# Designing a minibinder against Asr9503

Our target is the Asr9503 protein from Nostocales.

Target sequence: MTESTFKDTLAHTQFGANADKFGGWDTAMEAAEAVETGDIQSLRDIASNHPEATPLIERIVTVSSEHR

Starting binder: SSAELSEKPRRLRDRFLSKLEERGIEKIRGNRELLEELIREFHPIAIVAILGYLAHEARKRGKVKDERRYKALKEDIIDVAEEVEEERERRRQ

Predicted starting complex, target first:
């Protein structure tokens, strides 16, 4: 099984199209803050409210848990 | 017009901007040690998201130079973070 690379995850978190999946930049930036503080539950809460962002959030959770 | 961010992401944005102003974007560009300092202080996924947001806001305001600077710094961060992660993975094997 091929894991997502760290670079692919970084590339996928940075776009206006990705902000749309979060329902806007406020929520996308909330996700960024949750990554910064290691708040996995907030990331999962965001995914629950924004199903289009769930695949990206799952990649973020997987990759970010190896940093900090 | 700063986007109306909630308090937590707004504080993160402001803390990151404060670091950029303290160091100077031009000095960080092309300086591996300063880029690594950013990655140690902020999670690279968060840095990339913040820079994407800042570039988006700069574009909306017609600040082409600022948009370009944020996008360029984002590419530097992606490159350095990838190198650091690859080194870590090699050492674990």
């Amino acid at each position: 099984m091929t894991e997502s690379t760290f670079k692919d995850t970084l590339a996928h978190t940075q776009f206006g199209a990705n902000a749309d999946k979060f329902g806007g930049w406020d929520t996308a930036m909330e996700a960024a803050e949750a990554v910064e503080t290691g708040d996995i539950q907030s990331l999962r809460d965001i995914a629950s409210n924004h199903p289009e962002a769930t695949p990206l959030i799952e990649r973020i959770v997987t990759v970010s848990s190896e940093h900090r | 017009s700063s986007a109306e961010l909630s308090e937590k992401p707004r504080r993160l944005r402001d803390r990151f901007l404060s670091k950029l102003e303290e160091r100077g974007i031009e000095k960080i560009r092309g300086n591996r040690e300063l880029l690594e300092e950013l990655i140690r202080e902020f999670h690279p996924i968060a840095i990339v998201a913040i820079l994407g947001y800042l570039a988006h806001e700069a574009r909306k305001r017609g600040k082409v130079k600022d948009e370009r600077r944020y996008k360029a710094l984002k590419e530097d961060i992606i490159d350095v973070a990838e190198e650091v992660e690859e080194e870590r993975e090699r050492r674990r094997q």

Every structure and every effect of a sequence change here is inferred from computer prediction, not measured.

## 1. A49I and E82I

Introduced into the binder, A49I and E82I give an improved predicted affinity. The alanine only grazes the target, whereas I49 reaches from helix 4 to pack against its A28 and A32. I82 still touches the target's K7 but gives up a salt bridge. Better hydrophobic filling may outweigh that loss. We keep both, making this the incumbent, our best design so far.

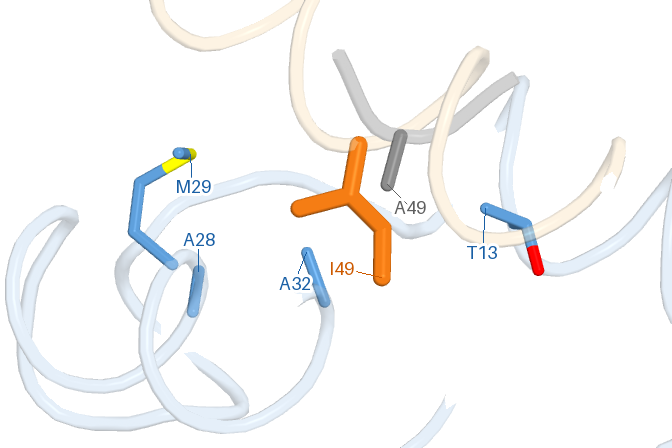
A49I near target T13, A28, M29 and A32, with the old side chain gray, the new one orange and target residues blue. Only one of the repeated predictions is pictured each time, with dashes for its possible hydrogen bonds; the text follows the consensus of the predictions, so the two can differ.

## 2. V48E and H56Y

When you put in V48E and H56Y, predicted affinity holds about level. V48 rests on the target's T13; E48 instead meets Q14 and F15 and hydrogen-bonds to the backbone of F15 and G16. Y56, like the histidine, lies against target W25. Packing lost elsewhere may offset the new bonds. The incumbent stays.

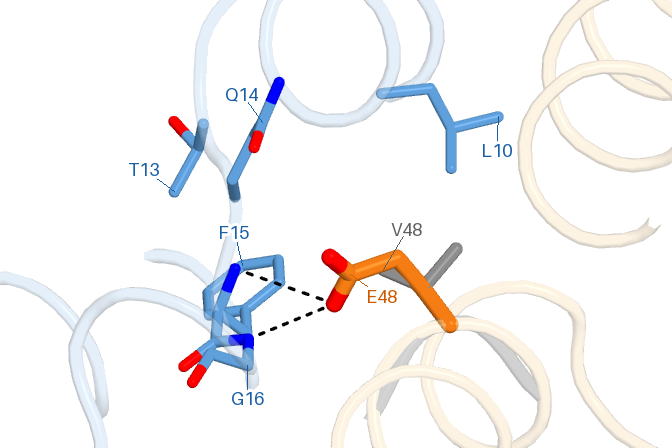
V48E beside target L10 and T13 through G16.

## 3. S6R and A46L

Computationally, the binder carrying S6R and A46L binds far less favorably than the incumbent. No reliable pose emerges. S6 hydrogen-bonds to the target's E30 and A46 sits against its A32, so larger side chains may crowd either spot.

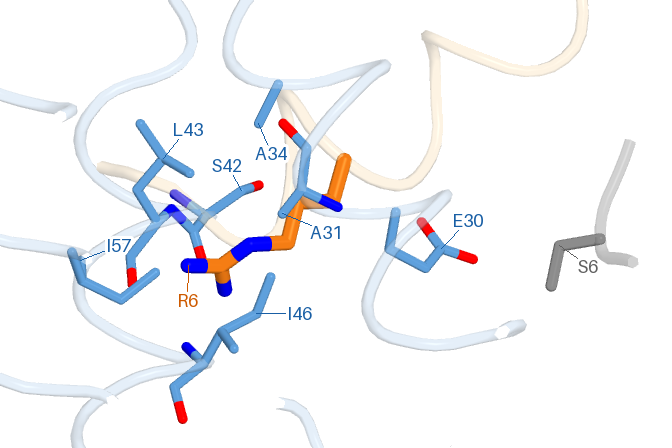
S6R near target E30, A31 and A34, with the variant overlaid on the earlier pose.

## 4. K8T and H56L

Upon substituting K8T and H56L, the complex is predicted to form much less readily. T8 loses the lysine's contact with target E33, and L56 leaves target W25, merely brushing A17. The binder shifts, and its L5 and S6 lose their hold too. Perhaps the lysine's reach or the histidine's ring helps seat it.

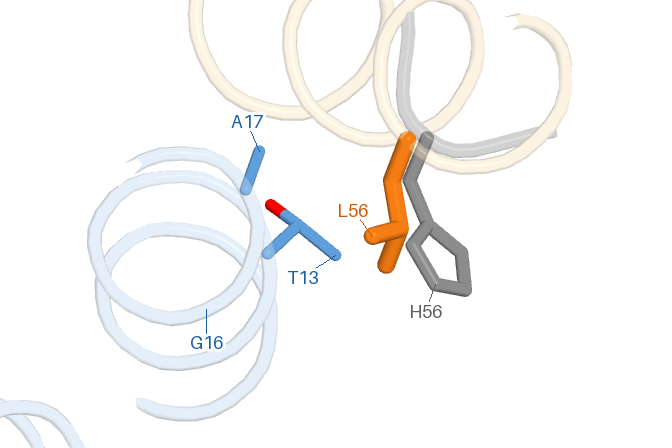
H56L near target T13, G16 and A17, with the old binder overlaid on the new pose.

## 5. P9G, I39L, A46T and I82E

Binding-wise, the P9G, I39L, A46T and I82E variant is impaired in the model. Glycine surrenders most of the proline's packing on target M29 and E30. T46 gains hydrogen bonds to the target's A32 backbone and E36, apparently without compensating. E82 returns without its salt bridge, and L39 makes no lasting contact.

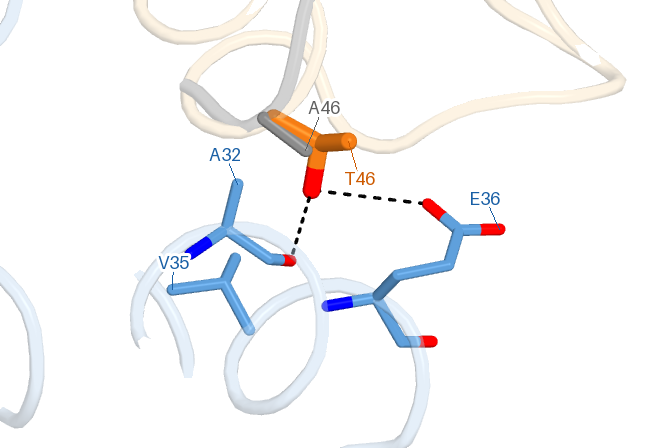
A46T beside target A32, V35 and E36.

## 6. K8S, I49L, Y53I and I82V

With K8S, I49L, Y53I and I82V, predicted affinity is far lower than the incumbent's. The model cannot place this binder with confidence. All four original residues touch the target, including Y53 against its W25 and M29, so we cannot single out a cause.

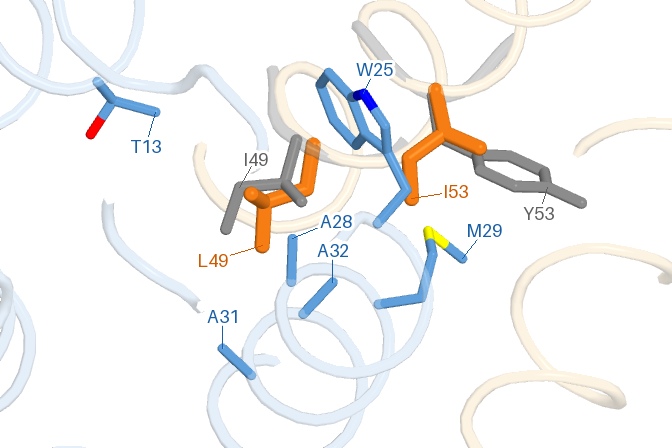
I49L and Y53I near target W25, A28, M29 and A32, overlaid on the earlier pose.

## 7. A46V and R88H

Introducing A46V and R88H compromises the predicted affinity. Valine extends the alanine's contact from target A32 to V35 and E36, but the binder's F42 and H43 lose their contacts with E36. The branched side chain may be displacing that loop. H88 loses only a faint touch on target H67.

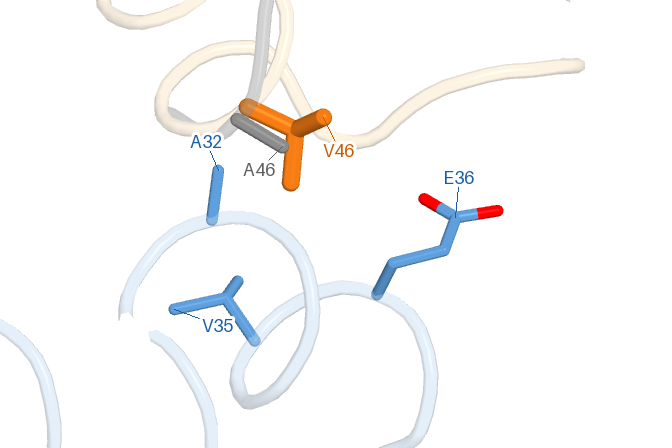
A46V beside target A32, V35 and E36.

## 8. P9I and I45E

Put P9I and I45E into the binder, and predicted affinity falls steeply. There is no dependable pose. I45 nestles among the target's T9, V35, I60 and V63, where burying a charge would probably be costly. But we also replace the proline that lies against target M29 and E30.

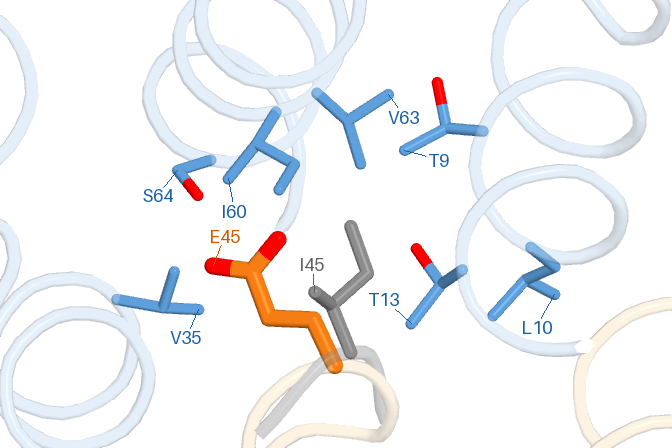
I45E among target T9, V35, I60 and V63, overlaid on the earlier pose.

## 9. L5A, P44Q, A46S and I50L

Computationally, the binder with L5A, P44Q, A46S and I50L compares unfavorably with the incumbent. A5 no longer reaches target D26 and M29, and Q44 only skims target F6, where proline fits closely. L50 still meets target M29. S46 adds hydrogen bonds to the backbone of target A32 and E36, but the lost packing may matter more.

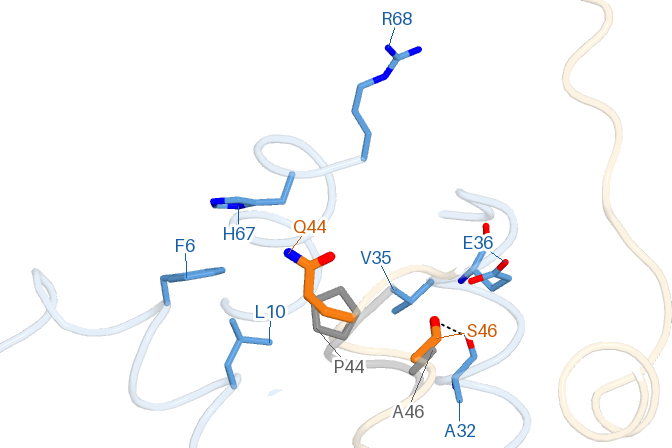
A46S and P44Q near target F6, L10, A32 and E36.

## 10. V48E and G52A

Upon substituting V48E and G52A, the modelled complex forms more readily. E48 again bonds to the backbone of target F15 and G16. Where glycine hardly touches target W25, alanine's methyl group packs against both W25 and G16. Since V48E with H56Y is neutral, G52A looks useful, although we never see it alone. This variant becomes the incumbent.

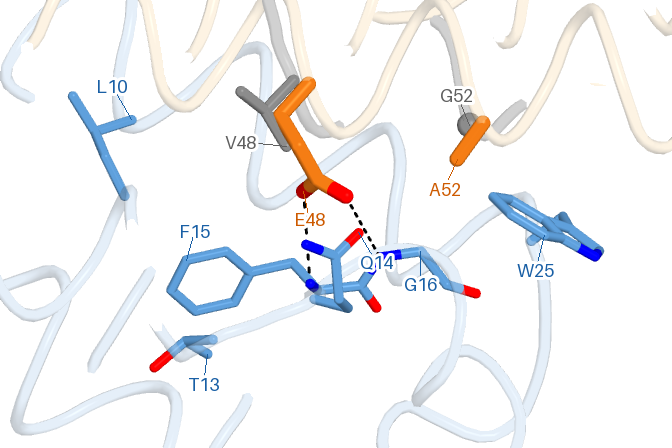
V48E and G52A near target Q14, F15, G16 and W25.

## 11. L5I and E48G

For predicted binding, the L5I and E48G variant is impaired. G48 loses all the glutamate's contacts with target Q14, F15 and G16, and glycine also tends to destabilize helices. I5 keeps target M29 but lets go of D26, as does the binder's S6. Either substitution could be responsible.

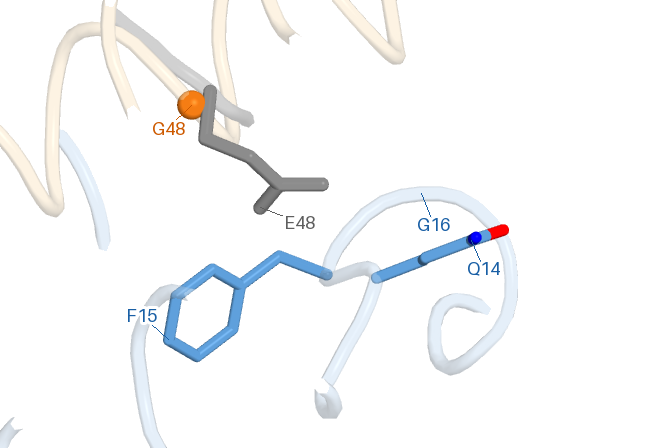
E48G beside target Q14, F15 and G16.

## 12. R13M and E89D

With R13M and E89D, predicted affinity seems about the same as the incumbent's. M13 packs on target M29, which arginine scarcely reaches, while the binder's L5 slips off target D26. D89 preserves the salt bridge to target K7, suggesting that either acid can serve. Neither substitution is kept.

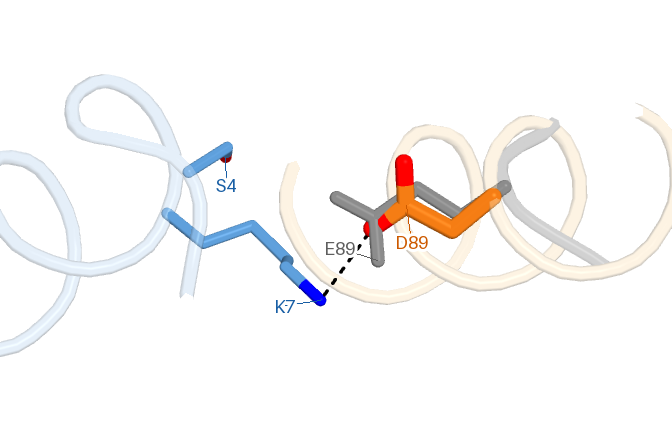
E89D near target S4 and K7.

## 13. F42M, A46F, Y53T and A81E

Together, F42M, A46F, Y53T and A81E give a severely compromised predicted affinity. No convincing complex appears. We remove rings from the target's E36 and its W25 and M29, add bulk against its A32, and put a charge beside its F6. Any of these could disrupt the fit.

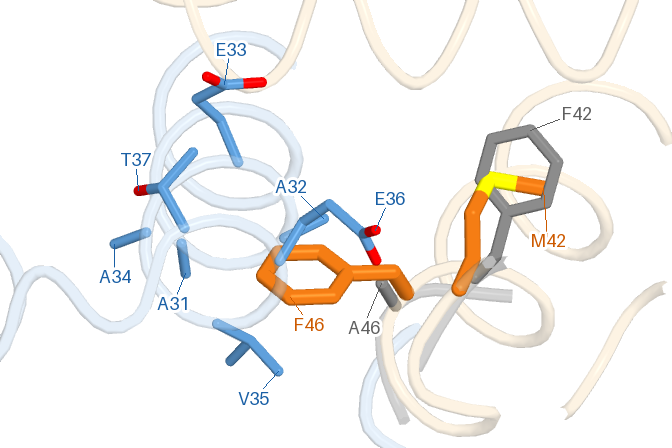
A46F and F42M along target A31 through T37, overlaid on the earlier pose.

## 14. F42R and E48Y

When you put in F42R and E48Y, predicted affinity drops sharply. R42 gains a salt bridge to target E36, but the binder's R15 switches from E36 to E33, and its H43 loses a backbone hydrogen bond. Y48 bonds to the target's Q14 backbone instead of F15 and G16, perhaps a poorer anchor. A new salt bridge guarantees nothing.

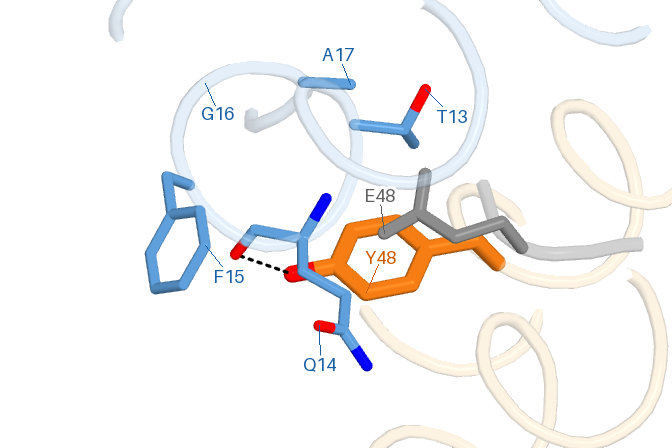
E48Y beside target T13 through A17.

## 15. K74Y and E85A

Computationally, the K74Y and E85A variant binds less favorably than the incumbent. Tyrosine loses the lysine's hydrogen bond to target Q14, and alanine keeps target F6 but cannot reach K7. The binder's P44 also leaves target F6, so the loosening seems to spread beyond helix 5.

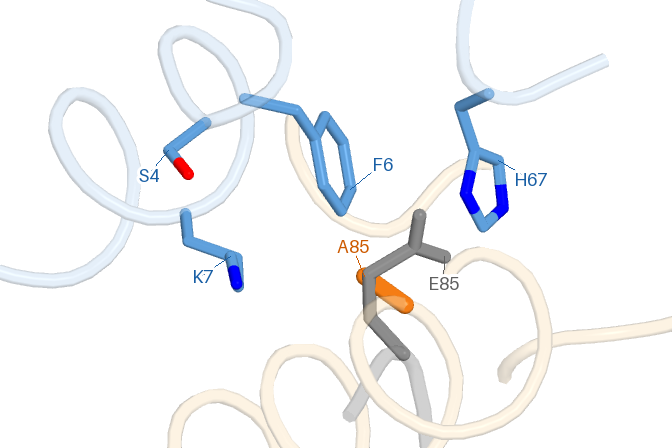
E85A near target S4, F6, K7 and H67.

## 16. I78T and E85Y

With I78T and E85Y, the complex is predicted to form less readily. T78 still meets target L10, though with less nonpolar surface. Y85 keeps target F6 but trades K7 for E3, and again the binder's P44 leaves F6. Glutamate may suit this spot beside a lysine better.

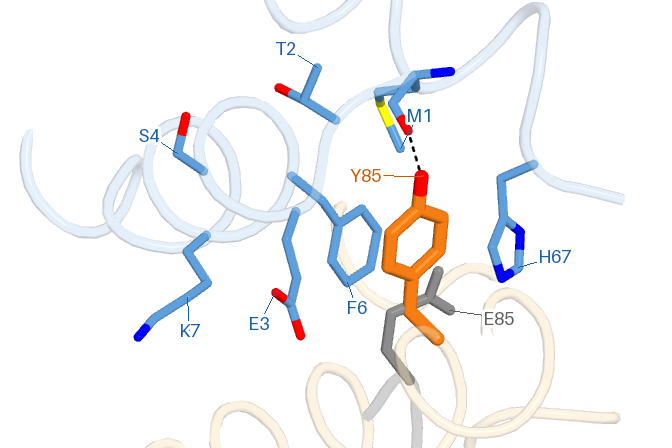
E85Y near target E3, F6 and K7.

## 17. I39V, F42Y, I47M and H56Y

Binding-wise, the I39V, F42Y, I47M and H56Y variant is predicted to improve. Y42 keeps the ring contact with target E36, and Y56 stays against target W25 but loses the histidine's hydrogen bond. Positions 39 and 47 make no persistent target contact, before or after, and the binder's R15 loses its salt bridge. The contacts don't explain the gain. All four substitutions enter the incumbent.

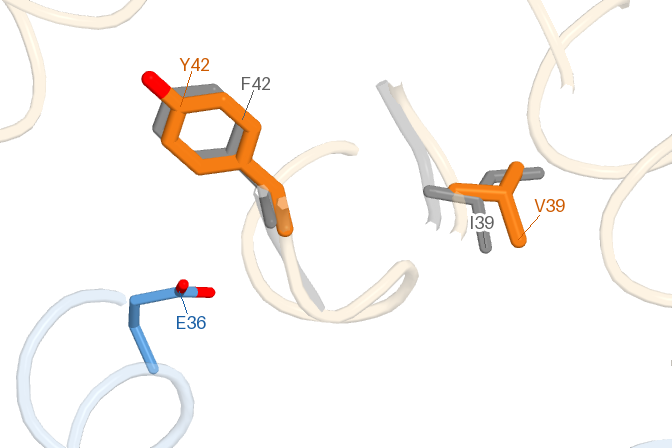
F42Y and I39V, with target E36.

## 18. R88Q and E89Q

With R88Q and E89Q, the expected affinity is far below the incumbent's. No trustworthy pose is found. R88 has no stable target contact, whereas E89 forms a salt bridge with target K7. Neutralizing that acid is the likelier cause, though R88 could support the binder's own helix.

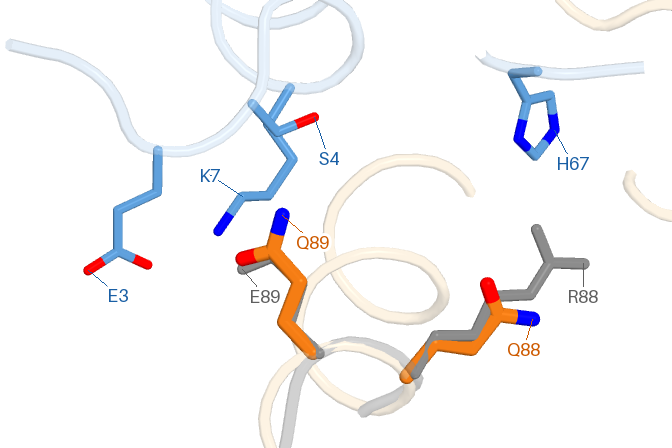
E89Q and R88Q near target E3, S4, K7 and H67, overlaid on the earlier pose.

## What this target wants from a binder

Variant 17 is our best overall, carrying I39V, F42Y, I47M, V48E, A49I, G52A, H56Y and E82I. It is predicted to bind far better than the starting design, with a confidently modelled interface.

Final binder: SSAELSEKPRRLRDRFLSKLEERGIEKIRGNRELLEELVREYHPIAMEIILAYLAYEARKRGKVKDERRYKALKEDIIDVAIEVEEERERRRQ

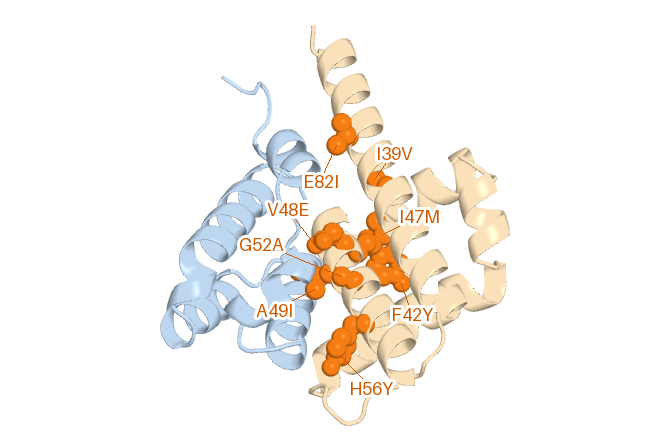
The final complex, with the target pale blue, the binder pale orange and side chains that differ from the start as orange spheres.

Because substitutions come in groups, individual preferences remain inferences. The predictions favor a closely fitted, largely nonpolar helix 4: I45 against target F15, V35 and V63, I49 against A28 and A32, and A52 against G16 and W25. They favor rings at binder positions 53 and 56 for target W25, and at 42 for target E36. On the flanks, the binder's L5 and P9 cover target M29, its P44 meets F6, and its I78 and I82 cover L10.

At the edges, the predictions favor glutamate at binder position 48 for the backbone of target F15 and G16, and E85 plus an acid at 89 beside target K7.

They disfavor charge at binder position 45, neutralizing 89, and trimming away established packing. And they favor leaving the binder's A46 alone: every variant that enlarges it is predicted to bind worse, even when it adds hydrogen bonds.